The target is a methyl-accepting chemotaxis protein from Lachnobacterium bovis, or possibly one domain of it. The site is a helical surface where alanines, valines, leucines and a phenylalanine lie among polar and charged residues.

The target sequence is: MNLIAVMKEVIDISSGAISDVHNLITSSEKMEEQFKEIAKIYEEFQTGFEEIQEATQSIIGVANQTNLLALNASIEAARAGEHGKGFAVVADEVTKLSIDIKELVGNINKSMDGLQHSSELLASSIDAAKIGP

The starting design is a minibinder of 67 residues with three helices: SPPPPPPTPEQREEFLRLAEGFIEFAEAQMRDQGFSDEEIAERAELLREMLERAPDSESYREYLAEQ

Predicted complex (target, then binder):
Amino acid sequence: MNLIAVMKEVIDISSGAISDVHNLITSSEKMEEQFKEIAKIYEEFQTGFEEIQEATQSIIGVANQTNLLALNASIEAARAGEHGKGFAVVADEVTKLSIDIKELVGNINKSMDGLQHSSELLASSIDAAKIGP
Amino acid sequence: SPPPPPPTPEQREEFLRLAEGFIEFAEAQMRDQGFSDEEIAERAELLREMLERAPDSESYREYLAEQ
Repeated sequence: MNLIAVMKEVIDISSGAISDVHNLITSSEKMEEQFKEIAKIYEEFQTGFEEIQEATQSIIGVANQTNLLALNASIEAARAGEHGKGFAVVADEVTKLSIDIKELVGNINKSMDGLQHSSELLASSIDAAKIGP
Repeated sequence: SPPPPPPTPEQREEFLRLAEGFIEFAEAQMRDQGFSDEEIAERAELLREMLERAPDSESYREYLAEQ
């Protein structure tokens, strides 16, 4: 039995263990940086959702106002009798387009609700991963 | 039954002329409601984009077929 060889082996094992601890610390710090990056991206998604929601509400407002303008135009066309028939057709087309826009915005809002839900599930999954090994 | 034919260039031009009349009416209404010149110009542009395609709609083609 060679005591010097046993001592060298213990030193080598200890050096490897110290190296492994450094690697674990470095890996833990990289994971923490990645979670901070993902949290920032999630906040950017939330801001984007709010901006789209504001835009769709503005579009609905414009569509409603445009519909009222078309109604007023139809009333004036009716007062003009035969001379207002072409103008009334234009007003009717504006009404139909305004309704179509509101339907499209309704579909956008449904899609945004789905994306918001998925984003919340993703955020929950990321929070759960922070507690892992 | 076959779909109504597309508008002739003359029919399209007449619709767009009437559409400009509608836009002028809308501008006057918005001005009376206190909209800014900037808001009115933006909405007039949107109305032009909407109405540019309207002569191709099925409803307008049906209207023309009844004339």

All structures, and whether each change helps or hurts binding, come from computation and have not been checked by experiment. Each candidate makes substitutions in the best binder so far, called the baseline.

What follows from changing A to W at position 19, F to Y at position 22 and R to Y at position 43? In helix 1, A19 grazes target V90, while F22 nestles among target L69, A70, A73, F87, V90, A91 and V94. In helix 2, R43 hydrogen-bonds to target Q65.

Predicted binding is far weaker, and no reliable bound arrangement emerges. Tryptophan may crowd the interface, tyrosine may bury a hydroxyl in a nonpolar patch, and the bond to Q65 may be lost, but these effects cannot be separated.

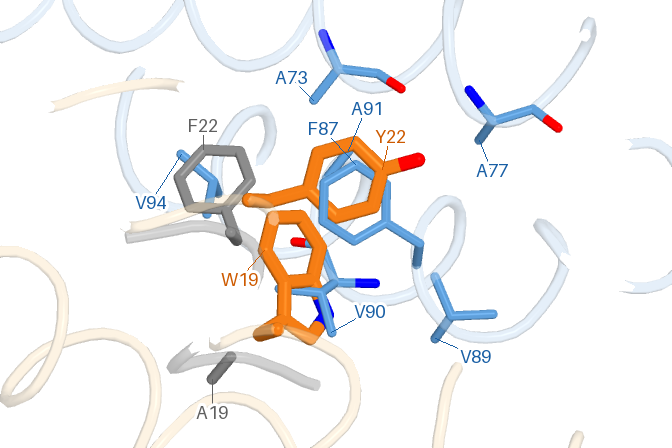
F to Y at position 22 and A to W at position 19 are overlaid on the baseline pose, with old side chains gray, new ones orange and target residues, including A73, F87 and V90, blue. Here and below, any dashes link polar atoms that lie close in one sampled model; the text goes by what most predictions agree on, which may be fewer bonds.

Binder L46, in helix 2, makes no lasting contact with the target. How does L to F at position 46 fare?

Predicted affinity is higher, and this candidate becomes the baseline. F46 rests against target V62, suggesting that the larger ring reaches nonpolar surface that leucine leaves uncovered.

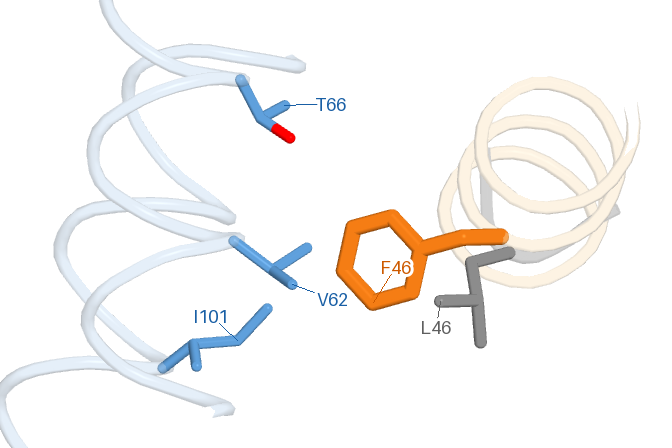
L to F at position 46 appears with target V62, T66 and I101.

In helix 1, binder F15 lies against target V90. What is the effect of F to L at position 15?

The candidate ranks far lower and cannot be placed on the target with confidence. Leucine is also hydrophobic, so the ring's reach or flat shape probably matters here.

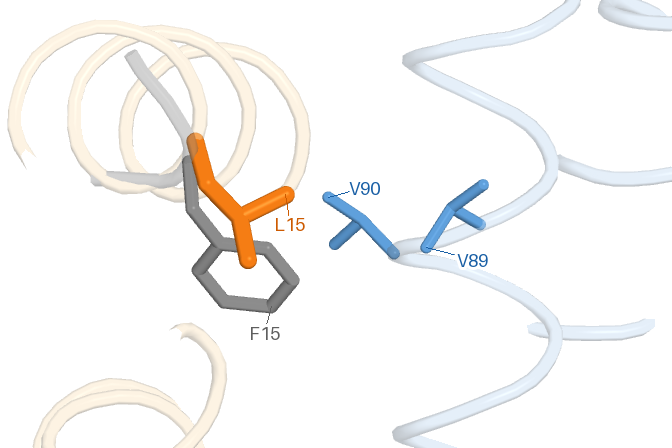
F to L at position 15 is shown beside target V89 and V90.

What happens with L to F at position 18, F to K at position 22 and L to M at position 51? Binder L18, in helix 1, touches target G86, F22 fills the patch around target A73 and V90, and L51, in helix 2, meets target V90 and V94.

The combination is computed to be highly unfavorable, leaving no dependable model of the complex. Burying lysine's charge in a hydrophobic patch is a likely cause, although the other substitutions may contribute.

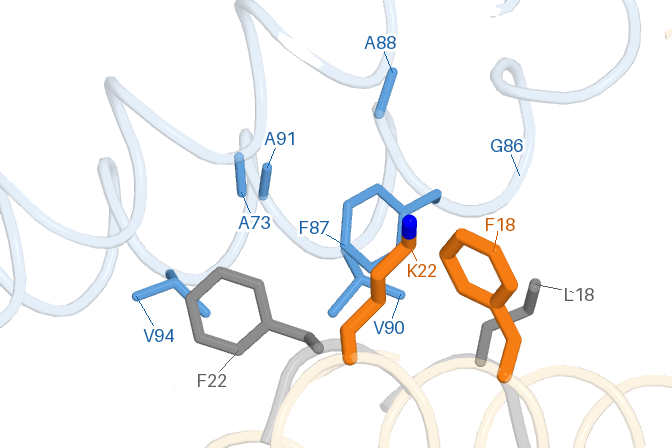
F to K at position 22 and L to F at position 18 are overlaid on the baseline pose near target A73, G86, F87 and V90.

Binder R43 bonds to target Q65, both R43 and F46 touch target V62, and Y63, in helix 3, leans on target K85 and V89. What comes of R to M at position 43, F to M at position 46 and Y to A at position 63?

Predicted affinity is lower. M43 touches target Q65 and L69 without the hydrogen bond, M46 still reaches V62, and A63 has no lasting contact. The missing bond or either missing ring could account for the decline.

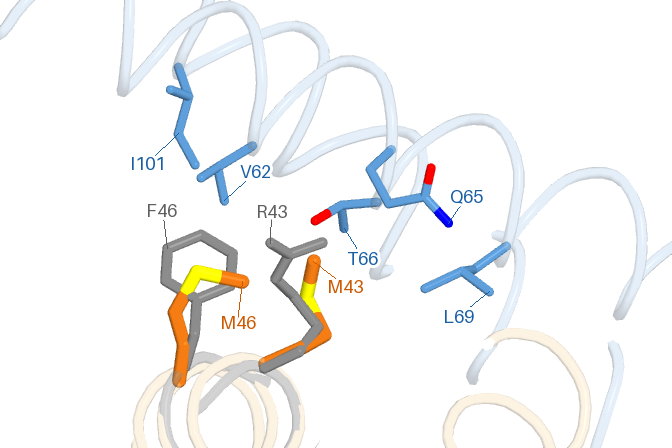
R to M at position 43 and F to M at position 46 appear with target V62, Q65 and L69.

Binder F25, in helix 1, covers target N72, A73, E76 and F87. What does F to P at position 25 do?

It is predicted to impair binding severely, and the binder's placement becomes uncertain. Proline removes the aromatic surface and lacks the backbone hydrogen that a helix needs for bonding, so it probably harms both packing and fold.

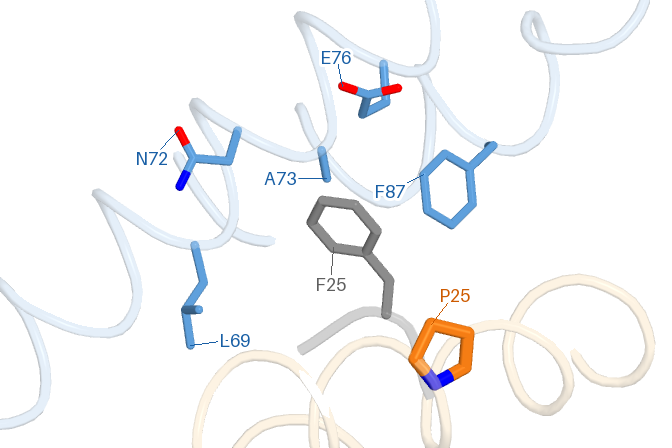
F to P at position 25 is overlaid on the baseline pose near target N72, A73, E76 and F87.

How does a candidate fare with F to H at position 15, A to Q at position 54 and S to E at position 57? Binder F15 contacts target V90. A54, in helix 2, touches target E93, and S57, in the following loop, hydrogen-bonds to that glutamate.

It ranks far lower, with no trustworthy complex to inspect. Histidine may be too polar for V90, glutamine may be too bulky, and the new glutamate may repel E93. None can be singled out.

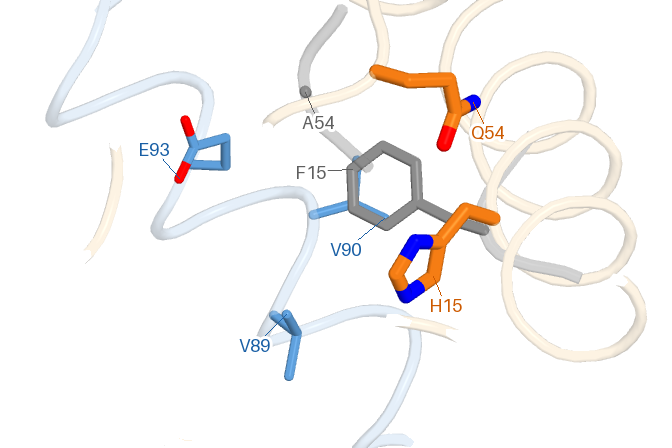
F to H at position 15 and A to Q at position 54 are overlaid on the baseline pose near target V89, V90 and E93.

What about F to L at position 25, where the binder's ring spans target N72, A73, E76 and F87?

Predicted binding is weaker. L25 keeps all those partners except N72, against which binder Q29 now settles. Leucine suits a helix, but probably covers this broad patch less fully than a ring.

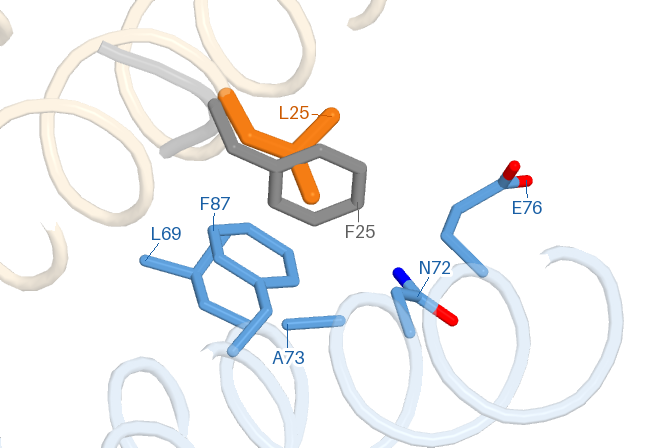
F to L at position 25 is shown with target N72, A73, E76 and F87.

Starting from the same ring and the same contacts, how does F to Y at position 25 compare?

Predicted affinity is about the same, so the baseline keeps F25. Y25 retains the ring's partners, which supports a preference for an aromatic side chain. Elsewhere, binder Y63 gains contact with target G86, while binder A26 loses target L69 and Q29 loses its bond to target N72.

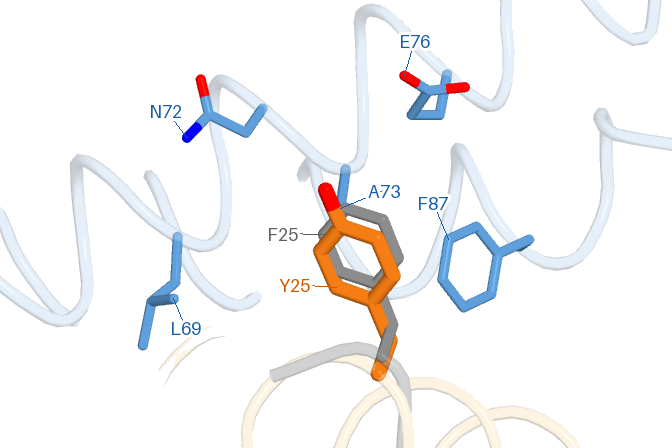
F to Y at position 25 appears with target N72, A73, E76 and F87.

Binder Q29, in helix 1, lies along target L69 and hydrogen-bonds to target N72. What results from Q to V at position 29?

The substitution is computed to be very unfavorable, and no convincing bound structure is found. Valine is shorter, cannot make that bond and is less suited to a helix. Since the previous candidate loses the bond at little cost, reach or helix stability probably matters too.

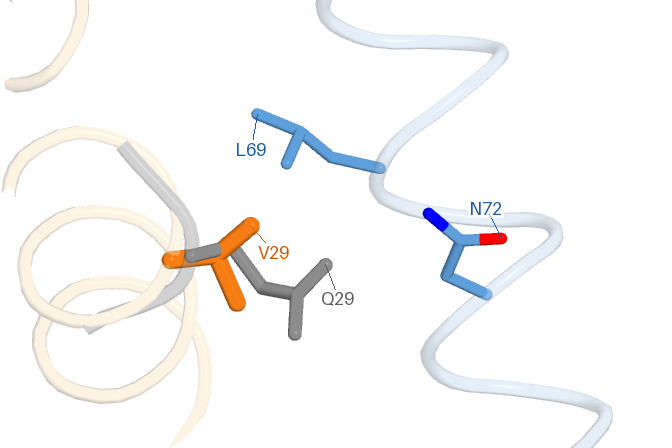
Q to V at position 29 is drawn beside target L69 and N72.

What is the joint effect of L to E at position 18, M to L at position 30 and M to L at position 50? In helix 1, L18 touches target G86 and M30 touches target L69. In helix 2, M50 meets target T66 and L97.

Together they are predicted to improve binding, and all three enter the baseline. E18 stays against G86 and adds a hydrogen bond to the backbone of target F87. L30 reaches target Q65 as well as L69, while L50 keeps only L97. The new bond may help, as may leucine's lower flexibility, but the credit belongs to the set.

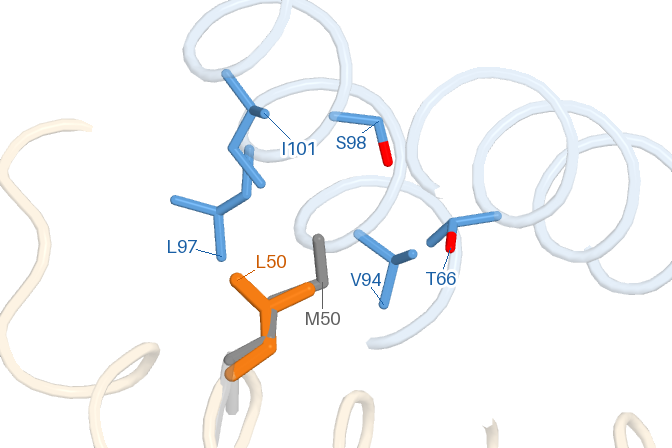
M to L at position 50 appears with target T66, V94, L97 and I101.

Binder S59, in helix 3, hydrogen-bonds to target E93. How does S to R at position 59 rank?

It ranks about level with the baseline and is not kept. R59 forms salt bridges with target E93 and D100 and touches target K96, while binder F46, L51 and A54 gain contacts. However, E18 loses its backbone bond. That loss, or the cost of stripping water from charged groups, may offset the gains.

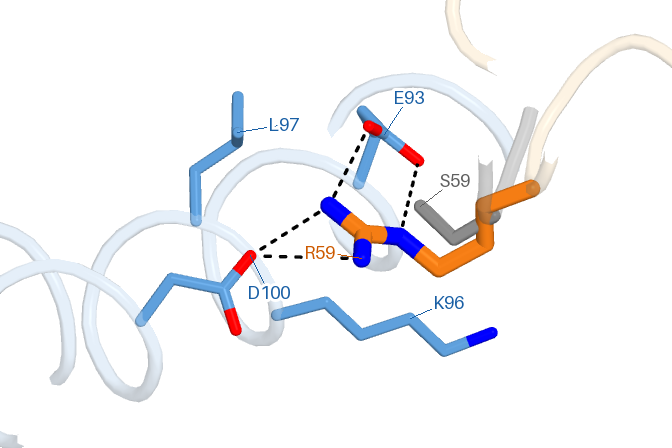
S to R at position 59 is shown with target E93, K96, L97 and D100.

What follows from G to A at position 21, L to I at position 47 and R to I at position 53? Binder G21, in helix 1, skims target F87. In helix 2, L47 skims target T66 and R53 has no regular partner.

Predicted binding is essentially unchanged, and the baseline stands. A21 sits against F87, I47 only brushes target T66 and L69, and I53 remains unengaged. Binder L51 and Y60 gain contacts with target V90 and E93 respectively, while A26 loses target L69, so the changes may roughly cancel.

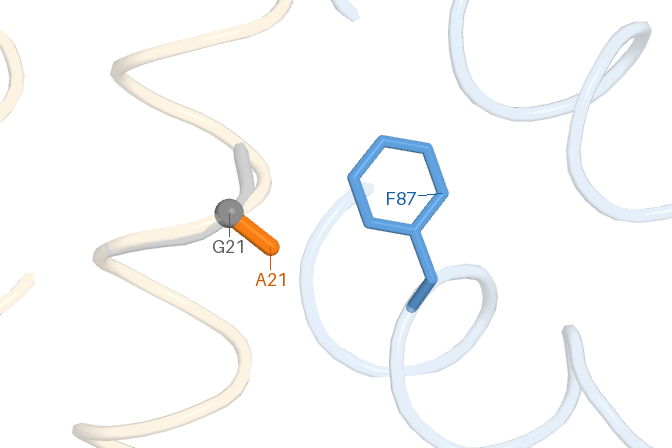
G to A at position 21 is drawn beside target F87.

Binder A44, in helix 2, has no persistent target contact. What does A to V at position 44 do?

It is computed to be about neutral and is not carried forward. V44 also stays off the target, which probably explains the result, although binder F46 picks up target I101.

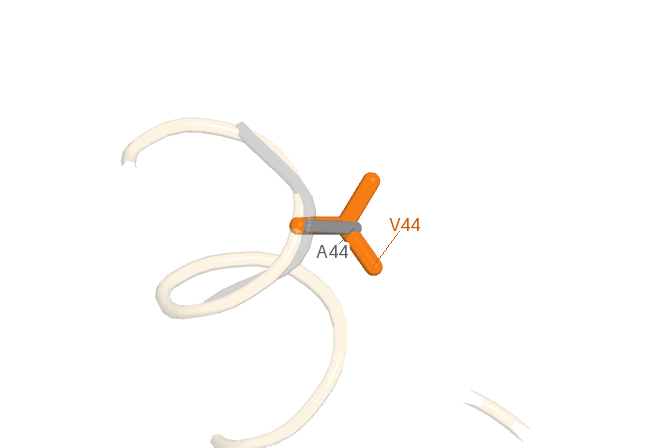
A to V at position 44 is shown, with no target residue near enough to draw.

Binder F35, in the loop after helix 1, lightly brushes target Q65. How does F to W at position 35 fare?

Predicted affinity hardly moves, and F35 stays. W35 makes fuller contact with Q65, but binder L30 loses its own, so one contact may simply replace another.

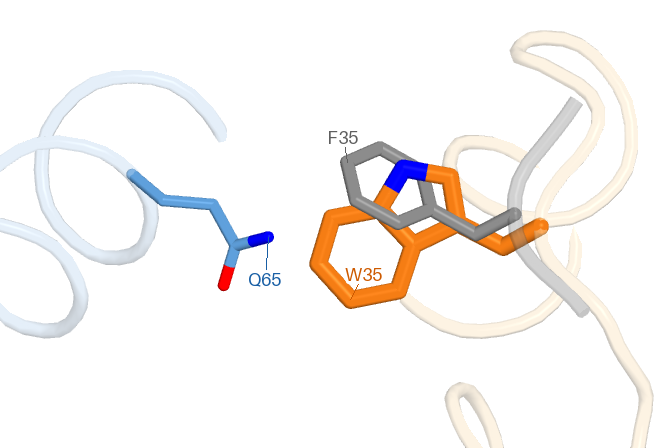
F to W at position 35 appears beside target Q65.

What comes of I to V at position 23, a helix 1 residue with no sustained target contact?

The candidate ranks alongside the baseline, which is retained. V23 does not engage the target either, and the binder apparently tolerates the slightly smaller side chain.

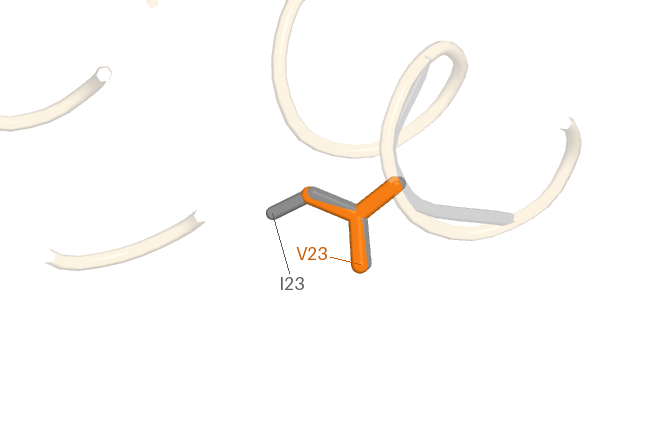
I to V at position 23 is shown, with no target residue within drawing distance.

What happens with F to K at position 35, R to I at position 53 and S to R at position 59? Binder F35 grazes target Q65, R53 has no regular partner, and S59 bonds to target E93.

Predicted binding is much the same, so none is adopted. K35 only grazes Q65, I53 stays unengaged, and binder L51 gains target V90. R59 again pairs with target E93 and D100 and touches K96. The contacts alone do not explain why these additions bring no benefit.

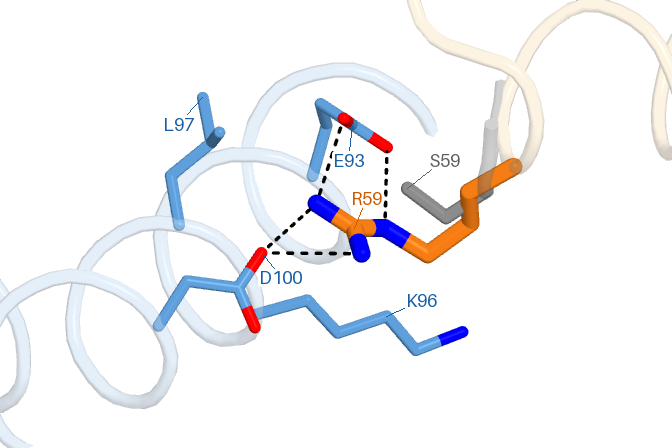
S to R at position 59 is drawn with target E93, K96, L97 and D100.

The best design overall carries L to E at position 18, M to L at position 30, L to F at position 46 and M to L at position 50. It ranks far higher than the start, and its interface is predicted with confidence.

Its sequence is: SPPPPPPTPEQREEFLREAEGFIEFAEAQLRDQGFSDEEIAERAEFLRELLERAPDSESYREYLAEQ

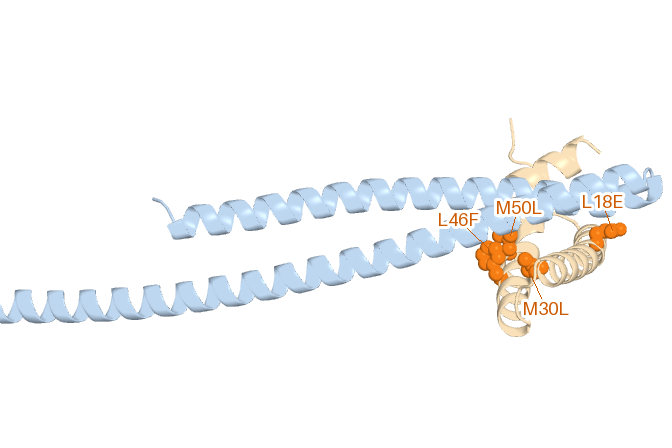
The whole final complex shows the target in pale blue and the binder in pale orange, with side chains that differ from the start as orange spheres.

The predictions favor a binder whose first helix presents an aromatic face: F15 against target V90, F22 in the hydrophobic patch around target A73, F87 and V94, and phenylalanine or tyrosine at position 25. The case for F22 rests mainly on its contacts, since it is never changed alone. On helix 2, they favor phenylalanine over leucine at position 46, beside target V62 and T66, with L50 and L51 covering target L97 and V94. Binder Y60 and Y63 cover target V89.

Around this core, the favored design hydrogen-bonds through Q29 to target N72, R43 to target Q65, S57 and S59 to target E93, and E18 to the backbone of target F87. E18, L30 and L50 are supported only as a group. Arginine at position 59 and the substitutions tried at positions 21, 23, 35, 44, 47 and 53 offer no clear predicted gain. The predictions argue against leucine at position 15 or 25, proline at 25 and valine at 29, and more tentatively against a polar group at 22 or a negative charge facing target E93.